# Changing a minibinder against a pyrophosphokinase, residue by residue

The target surface in this study was a mostly helical patch on 2-amino-4-hydroxy-6-hydroxymethyldihydropteridine pyrophosphokinase from Verrucomicrobiota. It combined alanines, leucines, an isoleucine and a cysteine with polar glutamines and positively charged side chains. The binder was a 65-residue minibinder.

Target sequence: MNDKPMKNPHKALIALGSNLGDSEGIIQQAFQALECLTQGAISRSSLWKTEPVNCPEGSPCFVNAAMSFEVSSDTRPEDFLRKLLAIESALGRKRSGVINEPRVIDIDLICLGSIRMDSPFLTLPHPRAHLRSFVLAPLAEIEPDFSFPGFDATASELLKDLPSEEGCVSSMKTQP

Starting binder sequence: MEDDFREPLEEVIELYKSDFDDEKRERAEEIIREFPEVAKEIRDSPNYEDIYFKYFIRLLRILFR

All structures and outcomes were computed rather than measured, with each change judged from its predicted interface. Every trial began from the best design so far, initially the starting design, which had no reliable placement on the target.

## Trial 1: Y48K/L60R/R65K

Y48K/L60R/R65K ranked lower than the start and was dropped. It put positive charges in place of a tyrosine and a leucine in binder helix 3 and exchanged the terminal arginine for lysine. Neither design was placed reliably, so contacts could not explain the result.

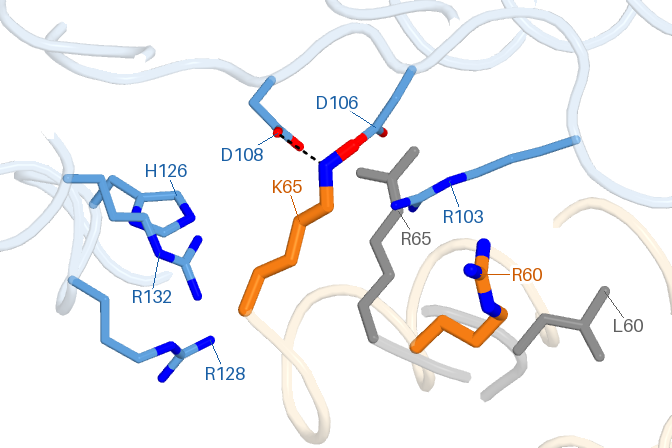
R65K and L60R near target R103, D106 and R128, with the old binder laid onto the new pose (old side chains gray, new ones orange, target residues blue). Dashes in these pictures mark polar contacts in a single prediction; the text follows the consensus of the predictions, so the two can differ.

## Trial 2: R65E

R65E left the ranking about the same and was not kept. With the charge of its last side chain reversed, the binder's position remained uncertain.

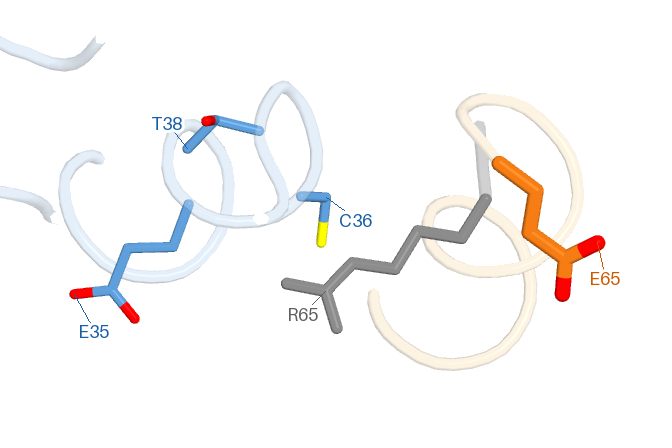
R65E with target E35, C36 and T38.

## Trial 3: R65Q

R65Q gave a better predicted binder and became the best design so far. The binder now had a defined position, with its Q65 grazing target E35, C36, T38 and Q39. A neutral amide may have suited this spot better than either arginine or glutamate, although such light contact explained little.

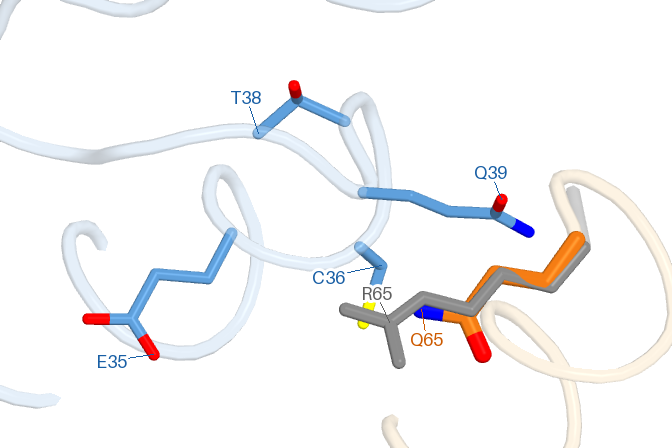
R65Q with target E35, C36, T38 and Q39.

## Trial 4: S45P/F56L

The helix 3 pair S45P/F56L ranked higher and was carried forward. Binder F56 had rested against target I87 and A90, whereas the smaller L56 met A90 and L91. Binder position 45 made no lasting contact in either form. Elsewhere, binder L15 reached target A86, and binder P8 left target A90.

Leucine may have fitted this aliphatic patch more easily than a flat ring, but proline's restriction of the backbone could also have contributed.

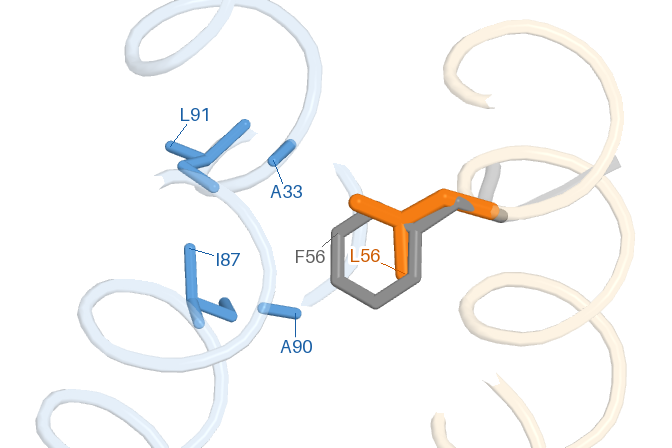
F56L with target A33, I87, A90 and L91.

## Trial 5: E49D/Y52I

With E49D/Y52I, the design ranked far lower, and both changes were discarded. Binder E49 had lain against target K94 and formed a salt bridge with target R103. Binder Y52 had touched target A90 and K94 and hydrogen-bonded to the A90 backbone. Neither replacement held a contact, although binder I57 gained one with target C36.

Aspartate keeps the charge but shortens the reach, while isoleucine lacks tyrosine's ring and hydroxyl. Either loss could have mattered.

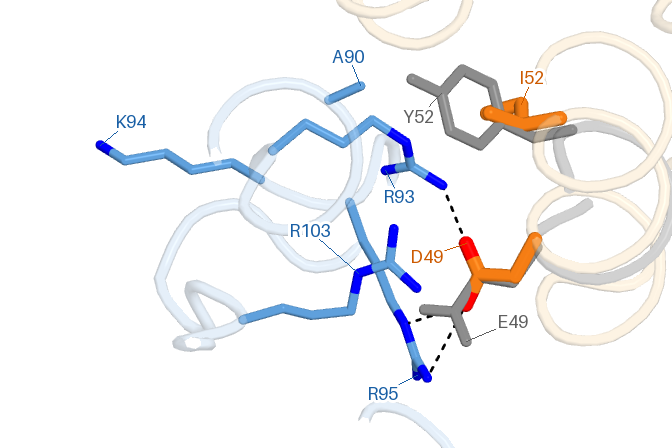
E49D and Y52I with target A90, K94 and R103.

## Trial 6: F53S

F53S alone made a much poorer predicted binder, so the phenylalanine stayed. From helix 3, its ring had nestled against target Q29, Q32 and L91. With serine, the binder could no longer be placed reliably. A small polar side chain probably could not cover the leucine and the glutamines' methylene groups as the ring had.

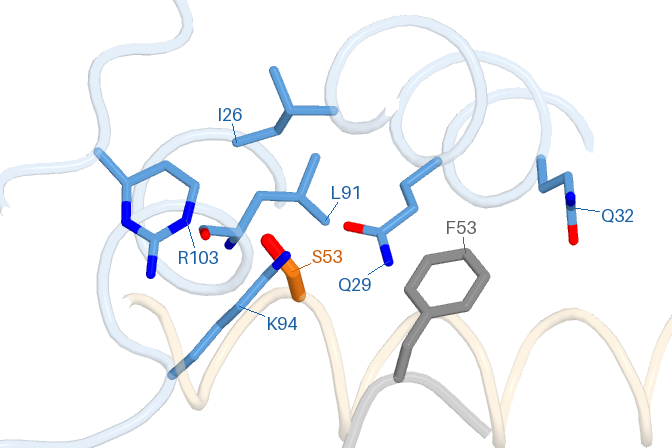
F53S, laid onto the earlier design's pose, with target Q29, Q32 and L91.

## Trial 7: E2D/F53Y

E2D/F53Y ranked far lower and was set aside. Binder E2 had no stable target partner, whereas binder F53 had met target Q29, Q32 and L91. The variant had no clear binding position. Tyrosine adds only a hydroxyl, but that group needs room and a hydrogen-bond partner, which this site may have lacked. An effect of E2D could not be excluded.

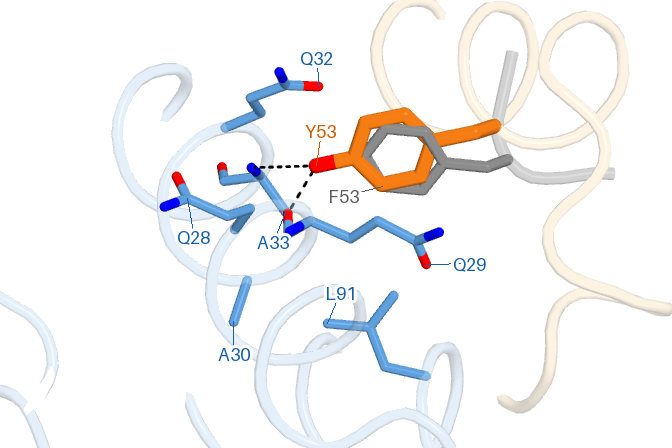
F53Y with target Q29, Q32, A33 and L91.

## Trial 8: F53L/I57Y

A poorer predicted binder came from F53L/I57Y, which was not retained. Binder L53 kept target Q29 but lost Q32 and L91. Binder Y57 preserved the isoleucine's packing against target Q32 and A33 and added a hydrogen bond to the Q29 backbone. Binder Y48 and F64 also reached target S96 and I87, respectively, and binder E49 formed a salt bridge with target K94.

The reduced coverage at position 53 may have outweighed these additions, though neither change was tested alone.

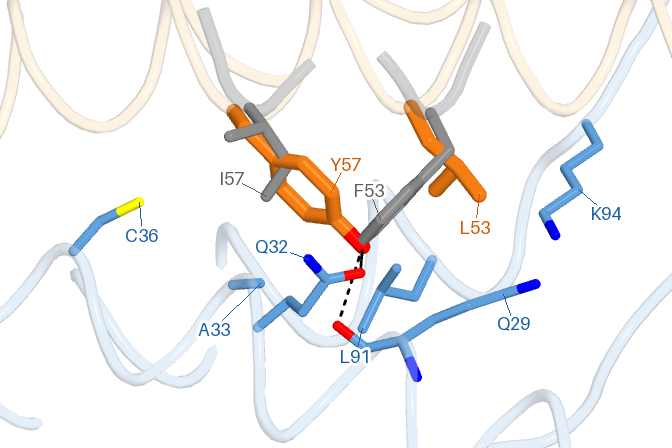
F53L and I57Y with target Q29, Q32, A33 and L91.

## Trial 9: E2Q/L60A

E2Q/L60A ranked far below the best design so far and was dropped. Binder L60, in helix 3, had spanned target A33, C36 and I87, and the variant had no dependable placement. Since binder E2 had held no contact, the likelier cause was that alanine's methyl group fell short of this nonpolar surface.

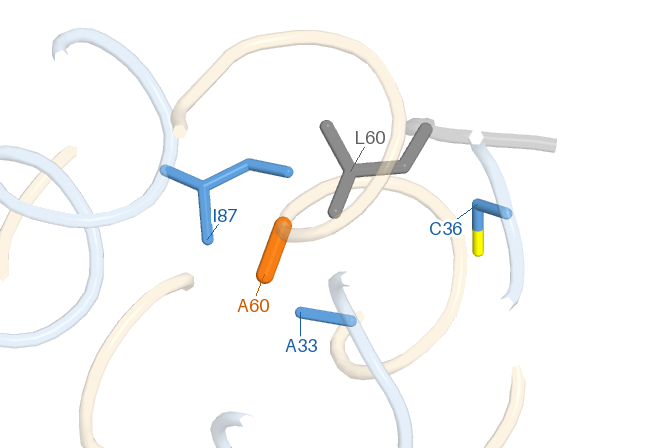
L60A, laid onto the earlier design's pose, with target A33, C36 and I87.

## Trial 10: I57S/R61Y

I57S/R61Y was a much poorer predicted binder and went no further. Binder I57 had pressed against target Q32 and A33, while binder R61 had only brushed target C36. Afterwards, the binder's position was uncertain. Losing isoleucine's hydrophobic bulk was a plausible cause, but the new tyrosine one turn along the helix might also have interfered.

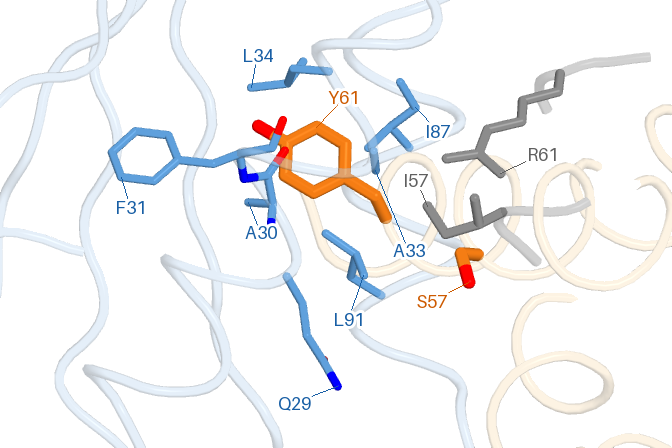
I57S and R61Y, laid onto the earlier design's pose, with target Q29, A33, I87 and L91.

## Trial 11: L15E/Y16F/L63V

The triple change L15E/Y16F/L63V ranked higher and became the best design so far. In binder helix 1, L15 had touched target A86, whereas E15 made a salt bridge and a backbone hydrogen bond with target R82. Binder Y16 had leaned on target K83 and hydrogen-bonded to the R82 and K83 backbone. F16 gave up those bonds and packed across target R82, K83 and A86.

Binder position 63 had no steady partner before or after. Binder I57 and R61 settled against target C36, and target I87 passed from binder L60 to F64. Pairing an acid with the arginine, beside a nonpolar ring, plausibly helped, but no single change could be credited.

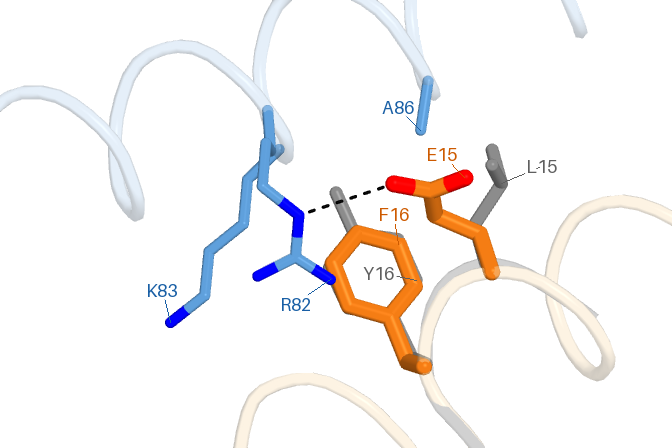
L15E and Y16F with target R82, K83 and A86.

## Trial 12: D4P/F5Y

D4P/F5Y produced a better predicted binder, and both changes were kept. In the binder's N-terminal loop, D4 had lacked a lasting contact and F5 had skimmed target S96. Now P4 lightly touched target R95 and Y5 lay against it, while binder R61 lost its packing against target C36. Aromatic rings often sit well on arginine, and proline may have steadied the loop.

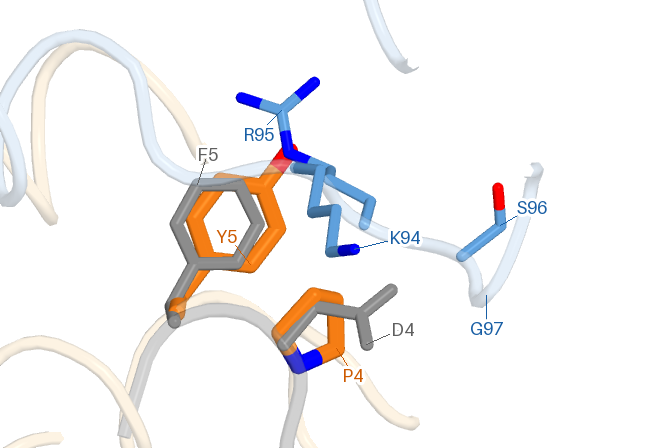
D4P and F5Y with target K94, R95, S96 and G97.

## Trial 13: D3M/N47E

After D3M/N47E, the design ranked higher and was adopted. Neither position held a target contact before or after, so local contacts did not explain the gain.

The binder did shift, however. Its R6 gained hydrogen bonds to the backbone of target A90 and L91, and its E7 bonded to target S89. The backbone hydrogen bonds linking binder E15 to target R82 and binder Y52 to target A90 disappeared, as did binder F64's contact with target C36. The benefit was presumably indirect.

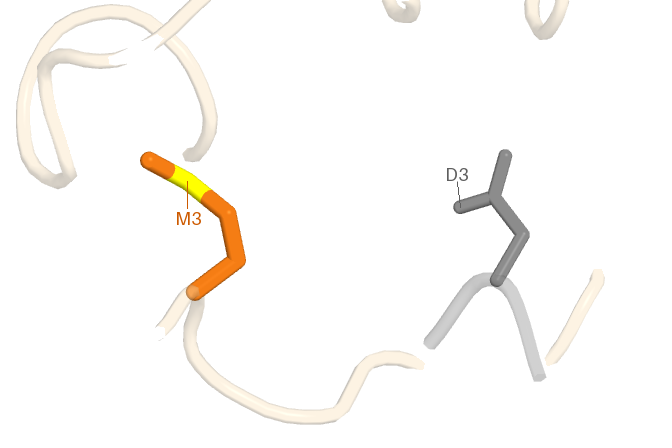
D3M, with the old binder laid onto the new pose and no target residue close enough to draw.

## Trial 14: E15V/F53Q

E15V/F53Q ranked far lower and was discarded. Binder E15 had packed against target R82 and paired with its charge, while binder F53 had covered target Q29, Q32 and L91. The variant could not be positioned with confidence. It lacked both the charge and the nonpolar ring, and either might have been responsible.

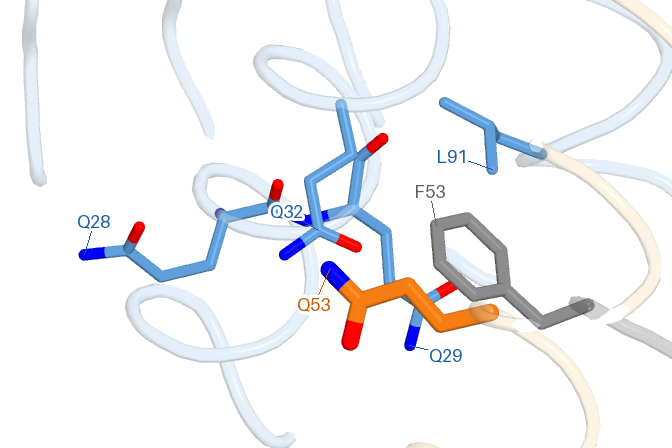
F53Q with target Q28, Q29, Q32 and L91.

## Trial 15: E7Q/E15V

The predicted binder was much poorer with E7Q/E15V, so both glutamates stayed. Binder Q7 still touched target S89, but without the hydrogen bond. Binder V15 lay against target R82, K83 and A86 but could form no salt bridge.

As the binder shifted, its F16 left target R82 and A86 and met L37, and its F64 lost target K83. Binder D19 gained a salt bridge with K83, and binder Y52 packed against target A90. These additions apparently did not make up for the lost interactions.

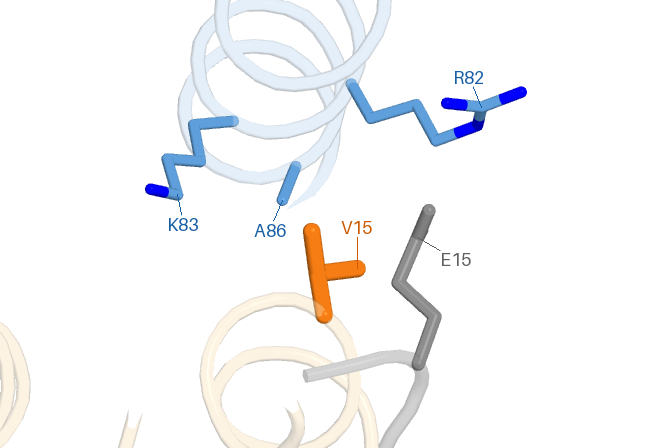
E15V with target R82, K83 and A86.

## Trial 16: Y52D/F64G

Y52D/F64G ranked far lower and was not kept. Binder Y52 had by then only grazed target A90, whereas binder F64 had covered target L37, K83 and I87. The variant had no reliable placement. Glycine removes the whole side chain and tends to loosen helices, making F64G the likelier cause, though Y52D may have shared in the loss.

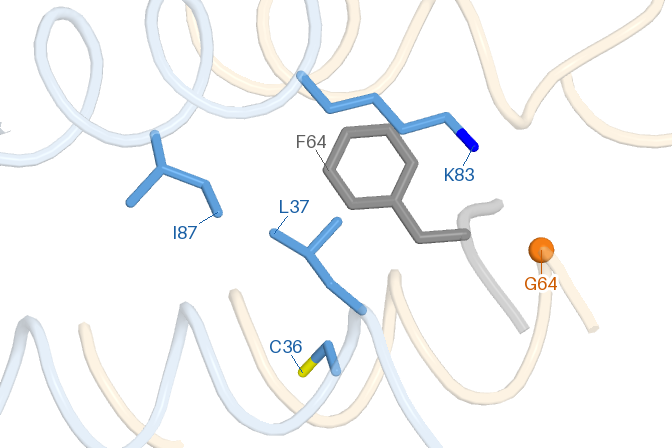
F64G, laid onto the earlier design's pose, with target C36, L37, K83 and I87.

## The final design

The best design overall came from trial 13 and ranked far higher than the start, with a confidently predicted interface. It carried D3M/D4P/F5Y/L15E/Y16F/S45P/N47E/F56L/L63V/R65Q.

Final binder sequence: MEMPYREPLEEVIEEFKSDFDDEKRERAEEIIREFPEVAKEIRDPPEYEDIYFKYLIRLLRIVFQ

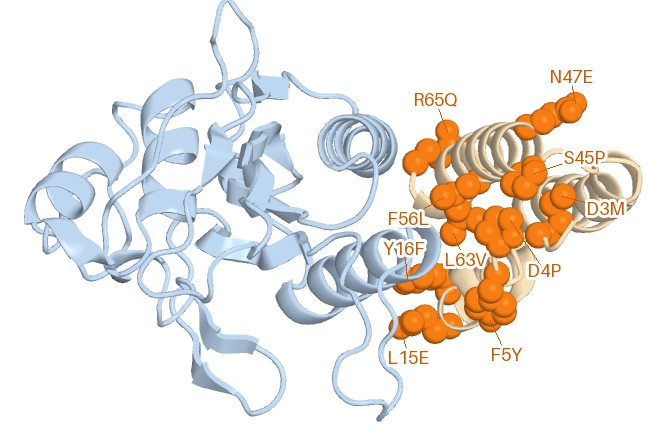
The whole final complex, with the target pale blue, the binder pale orange and side chains that differ from the start as orange spheres.

## What this target wants from a binder

The predictions favored a nonpolar face on binder helix 3. On that face, F53 covered target Q29, Q32 and L91, L56 met target A90, I57 and L60 shared target A33 and C36, and F64 covered target L37, K83 and I87. From helix 1, V12 added packing against target A90, and F16 against target R82, K83 and A86.

Around this core, they favored specific polar partners: an acid at binder position 15 for target R82, glutamate at 7 for target S89, and arginine at 6 for the backbone of target A90 and L91. At binder position 65, neutral glutamine ranked above arginine or glutamate.

The predictions argued against replacing binder F53, since every variant that did so ranked lower, even with tyrosine or leucine. They also disfavored designs that shrank binder I57, L60 or F64, replaced Y52, or exchanged E15 for valine, although each of those changes came with another.